Fitting a nanobody to a bacterial MPN domain-containing protein

This site on a bacterial MPN domain-containing protein poses a mixed chemical problem: hydrophobic side chains on its strands lie beside charged and polar loops. A binder has to cover the oily surface while giving the nearby polar groups either partners or access to water.

Target sequence: MDTANALIERQIISIGTLNASLVHPREVFEPAIALRAAGIIAAHNHPSGNVEPSQDDLAITKRLAEAGKIMGIGLTDHVILGKNEFLSFKNKGLI

Starting nanobody: QVQLQESGGGLVQPGGSLRLSCAASGFTSIDYLYGWFRQAPGKEREFVAASLFNNLYTNYADSVKGRFTISTDNAKNTVYLQMNSLNSGDTAVYYCAAGRLGVGKVPSESSYDYWGQGTQVTVSS

Predicted structure:
């Protein structure tokens, strides 16, 4: 099938509840490795609806970007999802 | 560049259902914010629903929550709006829209860079 099927350029990885000590690059990148994706976009939500990056958001973004560079599977963006808005780290120059 | 074309509008009885489709063409990308807006005669265009990342994120206007469902099929590059329990207040031209990732308010038209031509939905007895 899928024919139509394009190579997977980027895999979306939902991190869910953000806890930097529980987010490991091995788990984040596993689906991208399995699917032979060229990169990932990480996404998580703030239940409060506020999209301002936390220090944990910044730290995990740096860790994932470094891991992606080593593996050749780039972290192309990290997106925080709020109630009525979202924030792209790439758009804000944070990666 | 994304180009959008809606289809599936028509005449429906109150309480009925319709599914709208929006075919996206040009550059295919999972990282677009997709939205549906509508405009009734004599009124401003208003937000209906949005989806990002294959419904990882969805947002609905209060007036349609529980009755309408947005969905996407990236293999077909198509966005859908399932509309159930329609009433006369849902009569409008419905527009599909897409915006590139950035910082933005999901219900705001300014968050969407590309717009379709619209499809008419009419709910009448």
């Amino acid at each position: 099938m899928d024919t139509a099927n394009a190579l997977i350029e980027r895999q979306i990885i939902s991190i869910g509840t953000l806890n930097a000590s529980l987010v490991h690059p091995r788990e984040v990148f596993e689906p991208a490795i399995a699917l032979r994706a060229a990169g990932i976009i990480a996404a998580h939500n703030h239940p409060s609806g506020n999209v301002e990056p936390s220090q944990d958001d910044l730290a995990i973004t740096k860790r994932l970007a470094e891991a992606g560079k080593i593996m050749g599977i780039g972290l192309t963006d990290h997106v925080i999802l709020g109630k009525n808005e979202f924030l792209s780290f790439k758009n804000k120059g944070l990666i | 560049q994304v180009q959008l074309q809606e289809s599936g509008g028509g005449l429906v009885q109150p309480g009925g259902s319709l599914r709208l489709s929006c075919a996206a063409s040009g550059f295919t990308s999972i990282d677009y914010l997709y939205g549906w807006f509508r405009q009734a005669p004599g009124k401003e265009r208003e937000f209906v629903a949005a989806s990002l990342f294959n419904n990882l994120y969805t947002n609905y206007a209060d007036s349609v929550k529980g009755r309408f469902t947005i969905s996407t099929d990236n293999a077909k590059n198509t966005v859908y709006l399932q509309m159930n329990s329609l009433n006369s207040g849902d009569t409008a031209v419905y527009y599909c829209a897409a915006g590139r990732l950035g910082v933005g308010k999901v219900p705001s038209e300014s968050s969407y860079d590309y717009w379709g031509q619209g499809t008419q939905v009419t709910v009448s007895s």

All structures and outcomes here are computed rather than measured, with each effect judged by comparing predicted interfaces. Numbering is sequential along each chain, not by an antibody scheme. Every round makes substitutions in the running best, initially the starting nanobody.

Round 1. What happens on changing tyrosine 34 to lysine and tyrosine 57 to tryptophan?

Result: The pair is predicted to be harmless but no gain, so it is not kept. Position 34 in CDR1 has no stable target contact either way. In CDR2, Trp57 still rests on target Leu81 but lacks tyrosine's hydrogen bond to the target's Lys83 backbone.

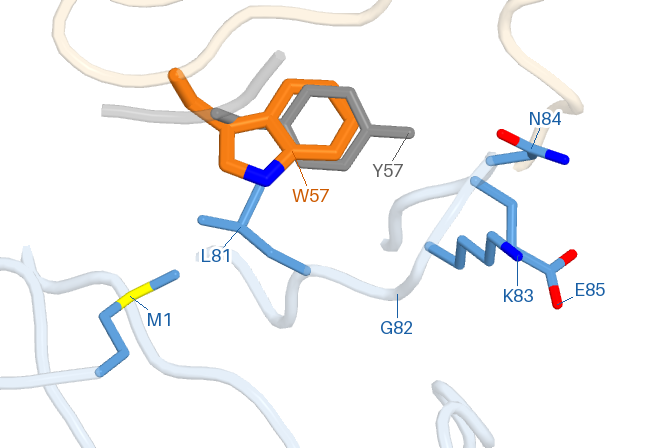
Tyrosine 57 to tryptophan near target Leu81 and Lys83, with the old side chain gray, the new one orange and target residues blue. Throughout, dashed lines are the polar contacts of just the one model drawn; a bond that most other predictions lack is treated as absent in the text.

Round 2. What about asparagine 54 to arginine, leucine 101 to valine and valine 106 to serine?

Result: This design ranks higher and becomes the running best. Arg54 in CDR2 gains a hydrogen bond to the target's Leu7 backbone. In CDR3, Val101 touches target Val79 as well as Phe86, and Ser106 trades packing for another hydrogen bond to target Asn84. Binder Gly104 also pairs with the target's Phe86 backbone. CDR3 may fit that strand better, though no single substitution can be credited.

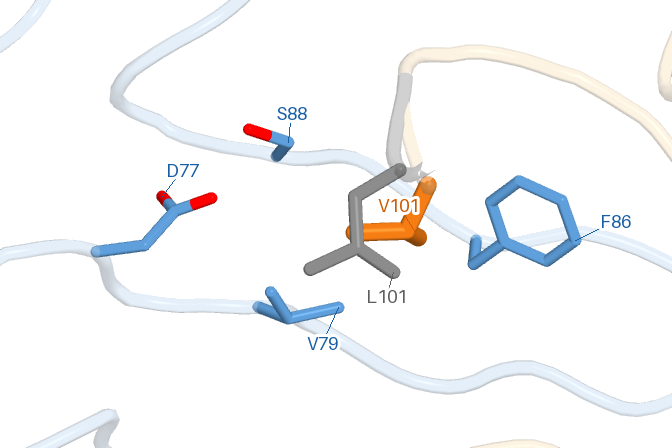
Leucine 101 to valine near target Val79 and Phe86.

Round 3. How do leucine 56 to tyrosine, glycine 104 to alanine and lysine 105 to arginine fare?

Result: They rank lower and are dropped. Tyr56 in CDR2 adds a hydrogen bond to target Ser14, and Ala104 packs against target Phe86. However, binder Phe53 loses target Ala43 and binder Val101 loses target Val79, suggesting that added bulk disturbs existing packing.

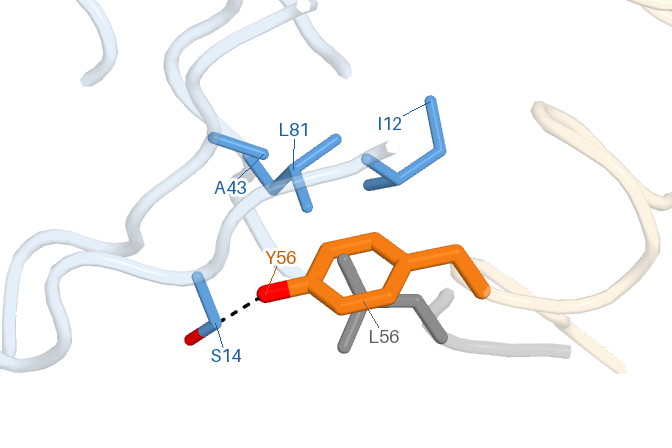
Leucine 56 to tyrosine near target Ser14, Ala43 and Leu81.

Round 4. What follows from serine 29 to glutamate, phenylalanine 53 to isoleucine and tyrosine 57 to alanine?

Result: The set is predicted to be very harmful, and the binder shifts. Glu29 in CDR1 gives up a hydrogen bond to target Arg10 and approaches the like charge of target Glu9. In CDR2, Ile53 misses target Ile41 and Ala43, while Ala57 only grazes target Leu81, probably leaving hydrophobic surface uncovered.

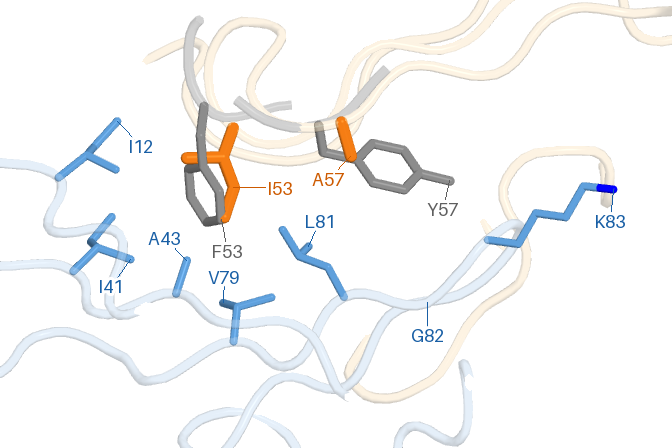
Phenylalanine 53 to isoleucine and tyrosine 57 to alanine near target Ile12, Ile41, Ala43, Val79 and Leu81.

Round 5. What do glycine 102 to isoleucine and glycine 104 to arginine do?

Result: The variant ranks lower. It docks differently, without the backbone hydrogen bonds these CDR3 glycines make to target Ser88 and Phe86. One or both new side chains may not fit the former arrangement.

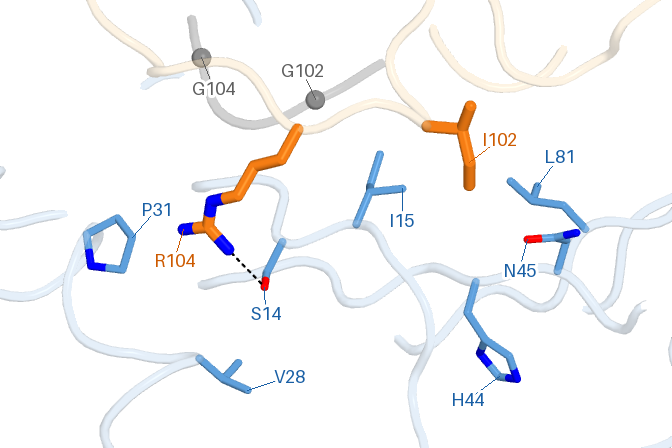
Glycine 102 to isoleucine and glycine 104 to arginine, overlaid near target Ile15, Pro31 and Leu81.

Round 6. What about serine 29 to valine, arginine 54 to glutamine and glycine 104 to serine?

Result: Together they are predicted to be harmful. Positions 29 and 54 lose their hydrogen bonds to target Arg10 and Leu7. Ser104 keeps its backbone pairing with target Phe86, but binder Gly102 loses its bond to target Ser88.

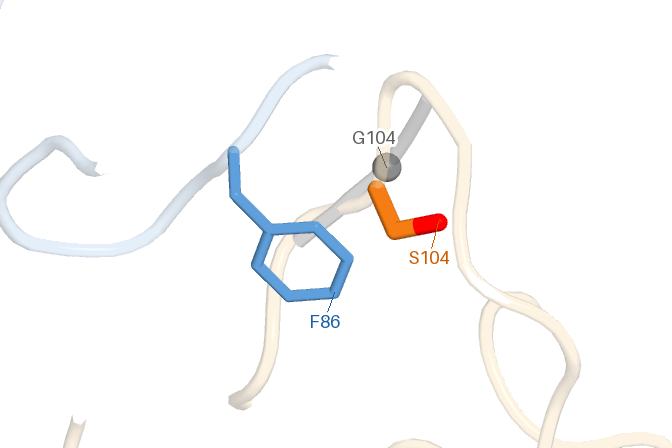
Glycine 104 to serine beside target Phe86.

Round 7. How does proline 107 to lysine fare alone?

Result: It ranks lower. This CDR3 proline sits against target Asn84, which lysine hardly reaches. The bond from binder Gly102 to target Ser88 also disappears, so proline's rigid ring may help shape the loop.

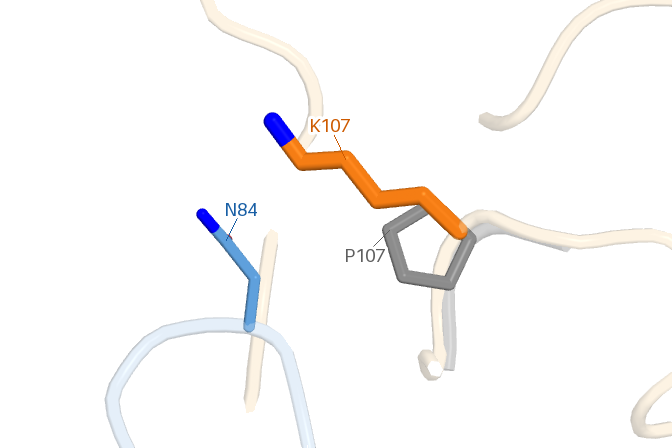
Proline 107 to lysine beside target Asn84.

Round 8. What comes of aspartate 31 to proline, tyrosine 57 to phenylalanine and glycine 104 to serine?

Result: The design ranks far lower and cannot be placed reliably on the target. Removing Asp31's salt bridge to target Arg10 and Tyr57's hydroxyl may contribute, but the new contacts are unknown.

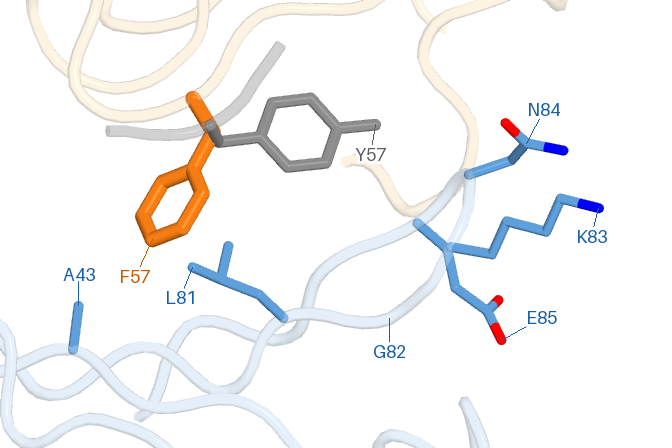
Tyrosine 57 to phenylalanine near target Leu81 and Lys83.

Round 9. What does tyrosine 57 to tryptophan do by itself?

Result: It is predicted to be harmful here. The larger ring adds packing against target Asn84 and Phe86, and its hydrogen bond goes to the backbone of target Gly82 instead of Lys83. Binder Val101 and Gly102 lose target Val79 and Ser88, respectively, so the local gain may come at CDR3's expense.

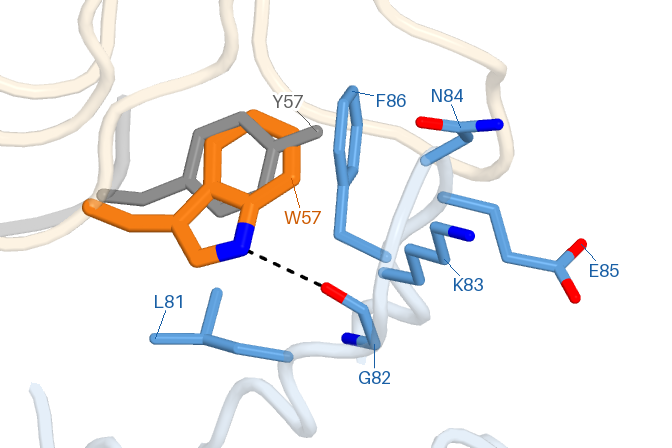
Tyrosine 57 to tryptophan near target Leu81, Gly82, Asn84 and Phe86.

Round 10. What about isoleucine 30 to tyrosine, leucine 56 to valine and glycine 102 to tryptophan?

Result: These rank far lower, with no dependable binding geometry. In the running best, Ile30 touches target Ile12, Leu56 touches target Ser14 and Leu81, and Gly102 bonds to target Ser88. Crowding by the new rings is one possible cause.

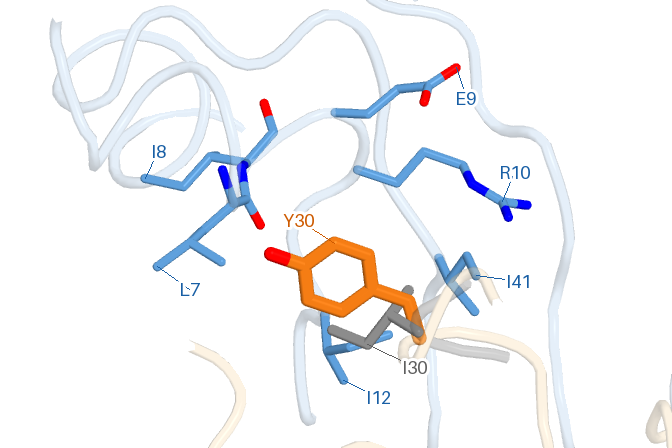
Isoleucine 30 to tyrosine, overlaid on the earlier pose near target Arg10, Ile12 and Ile41.

Round 11. What is the effect of lysine 105 to arginine alone?

Result: It ranks about level and is not kept. Where lysine leans on target Glu85, arginine forms salt bridges with target Glu52 and Glu85. It also nears the target's positive Lys92, which may offset that gain.

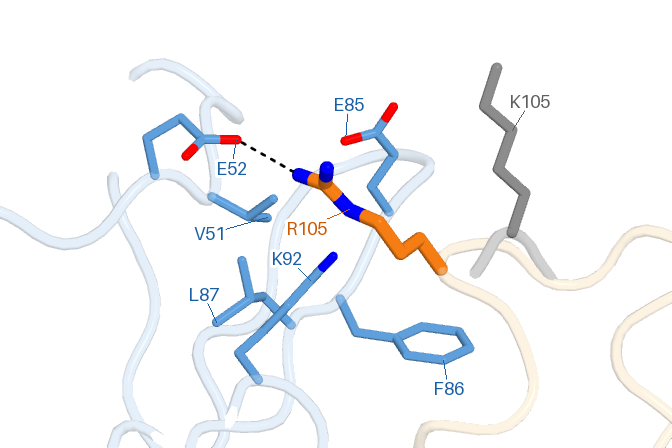
Lysine 105 to arginine, with the old binder overlaid on the new pose near target Glu52, Glu85 and Lys92.

Round 12. How does glycine 102 to arginine fare?

Result: It is predicted to be helpful and joins the running best. The backbone bond to target Ser88 gives way to packing against Asn91 in a target helix. Arginine's flexible chain may suit this polar edge by lying along it with its charge exposed to water.

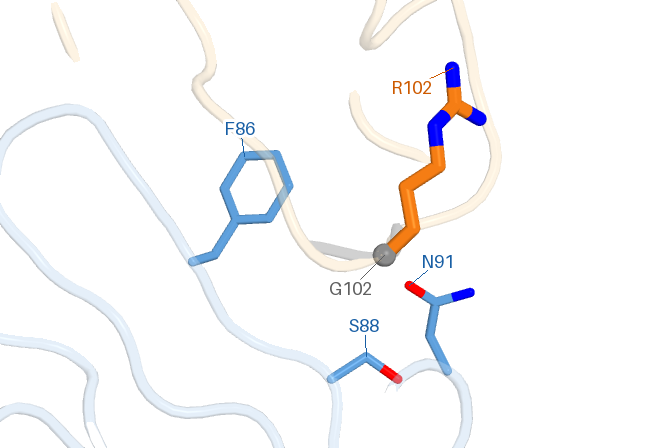
Glycine 102 to arginine near target Ser88 and Asn91.

Round 13. What follows from aspartate 31 to glutamine, valine 103 to tyrosine and lysine 105 to threonine?

Result: The combination ranks far lower. Gln31 touches target Ile41 but cannot keep the salt bridge to target Arg10. Tyr103 leaves target Asn91 and Lys92 for Val51 and Glu85, while Thr105 only brushes target Glu85. The new contacts apparently do not repay the losses.

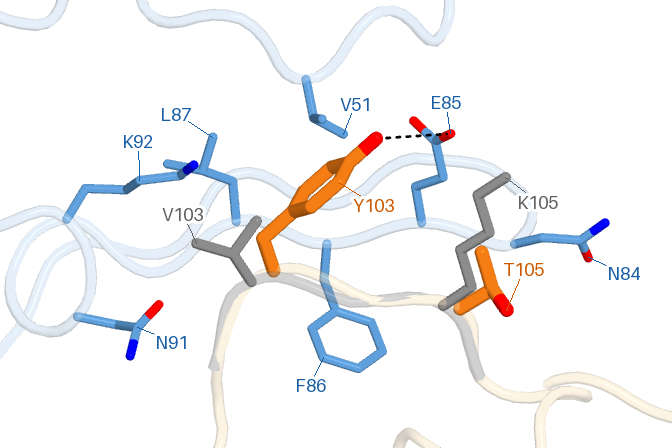
Valine 103 to tyrosine and lysine 105 to threonine near target Val51, Glu85, Leu87 and Asn91.

Round 14. What does serine 111 to leucine do?

Result: It is predicted to be very harmful, leaving the binder's placement uncertain. This CDR3 serine scarcely meets target Phe86, so its contacts do not explain so large an effect.

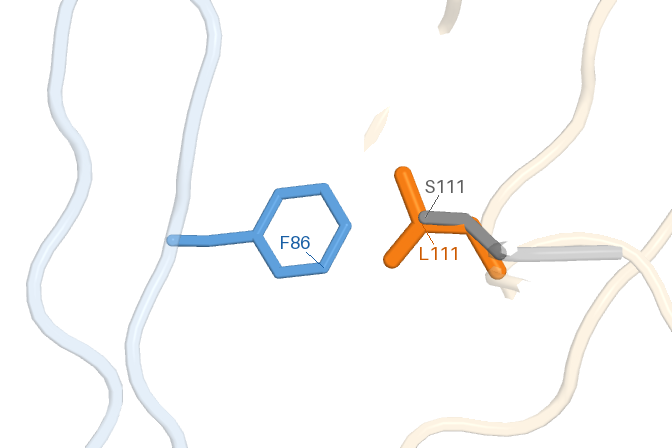
Serine 111 to leucine, overlaid on the earlier pose beside target Phe86.

Round 15. What about leucine 33 to asparagine, phenylalanine 53 to tyrosine and serine 106 to tyrosine?

Result: The variant ranks far lower and yields no trustworthy complex. It adds polarity where Leu33 covers target Phe86 and where Phe53 sits in a hydrophobic patch, and bulk where Ser106 bonds to target Asn84. Any of these could be responsible.

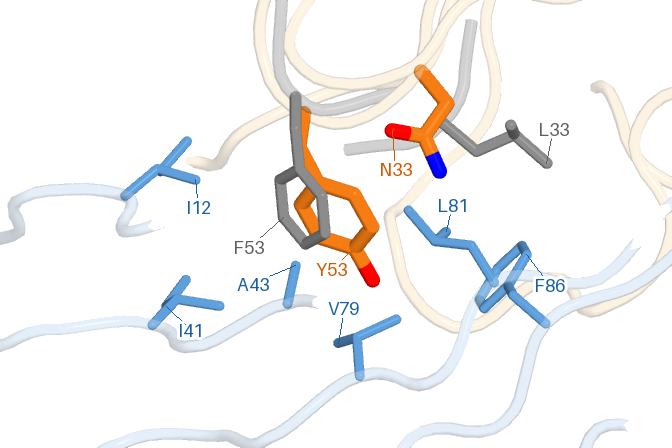
Phenylalanine 53 to tyrosine and leucine 33 to asparagine near target Ile12, Ile41, Val79 and Phe86.

Round 16. What comes of tyrosine 57 to tryptophan with serine 111 to asparagine?

Result: The pair ranks higher and is carried forward. Trp57 makes the same contacts as in round 9, and Asn111 settles against target Phe86. Binder Arg102 gains a backbone bond to target Ser88, although binder Leu56 loses its packing. Since tryptophan alone ranks lower in round 9, the gain may depend on Asn111, on Arg102 now being present, or on both.

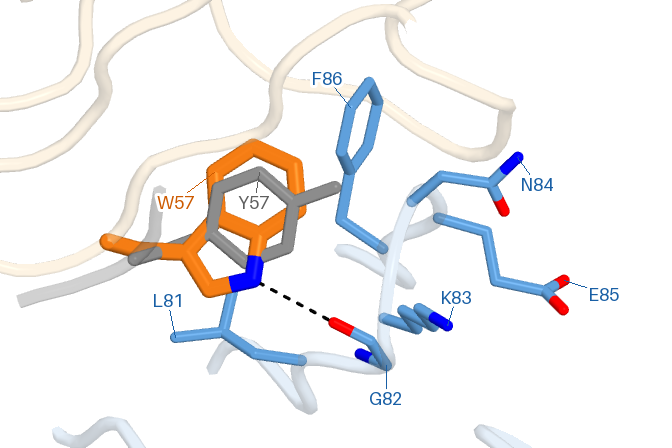
Tyrosine 57 to tryptophan among target Leu81, Gly82, Asn84 and Phe86.

Round 17. How do tryptophan 57 to valine and valine 101 to tryptophan fare?

Result: The swap ranks far lower, with no reliable docking. Valine probably cannot span the surface that Trp57 covers, and tryptophan may overfill Val101's place against target Val79 and Phe86.

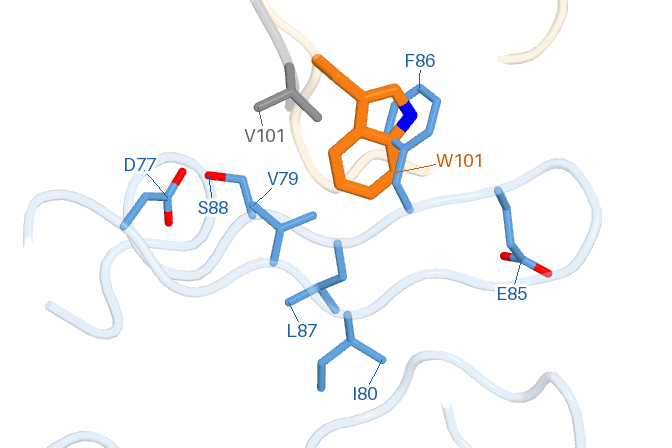
Valine 101 to tryptophan, overlaid on the earlier pose near target Val79 and Phe86.

The overall best is the round 16 design, which carries Arg54, Trp57, Val101, Arg102, Ser106 and Asn111. It ranks far higher than the start, and its interface is predicted with moderate confidence.

Final sequence: QVQLQESGGGLVQPGGSLRLSCAASGFTSIDYLYGWFRQAPGKEREFVAASLFRNLWTNYADSVKGRFTISTDNAKNTVYLQMNSLNSGDTAVYYCAAGRVRVGKSPSESNYDYWGQGTQVTVSS

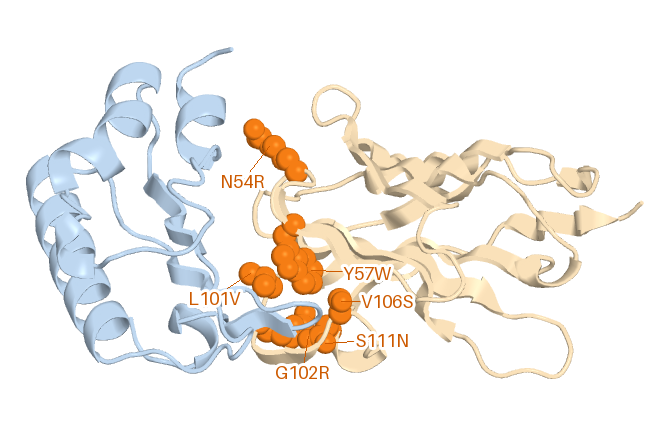
The final complex, with the target pale blue, the binder pale orange and side chains that differ from the start as orange spheres.

The predictions favor a binder with a closely fitted hydrophobic center. Binder Phe53 covers target Ile12, Ile41, Ala43 and Val79, with binder Ile30 alongside, while binder Leu33 and Val101 meet target Phe86. Position 57 suits an aromatic hydrogen-bond donor, with tryptophan favored only in the company of Arg102 and Asn111.

They also favor a CDR3 whose backbone pairs with target Asn84, Phe86 and Ser88, using small residues at 104 and 106, proline at 107, and Arg102 and Val103 against the target helix. At the rim, the final model has binder Arg54 in a salt bridge with target Glu9, while binder Asp31 rests on target Ile41 instead of pairing with Arg10.

The clearest things to avoid are lysine at 107 and leucine at 111. Combined substitutions also caution, less directly, against shrinking the aromatics at 53 and 57, adding polarity to the hydrophobic center, placing an acid near target Glu9, or crowding CDR3 with large rings.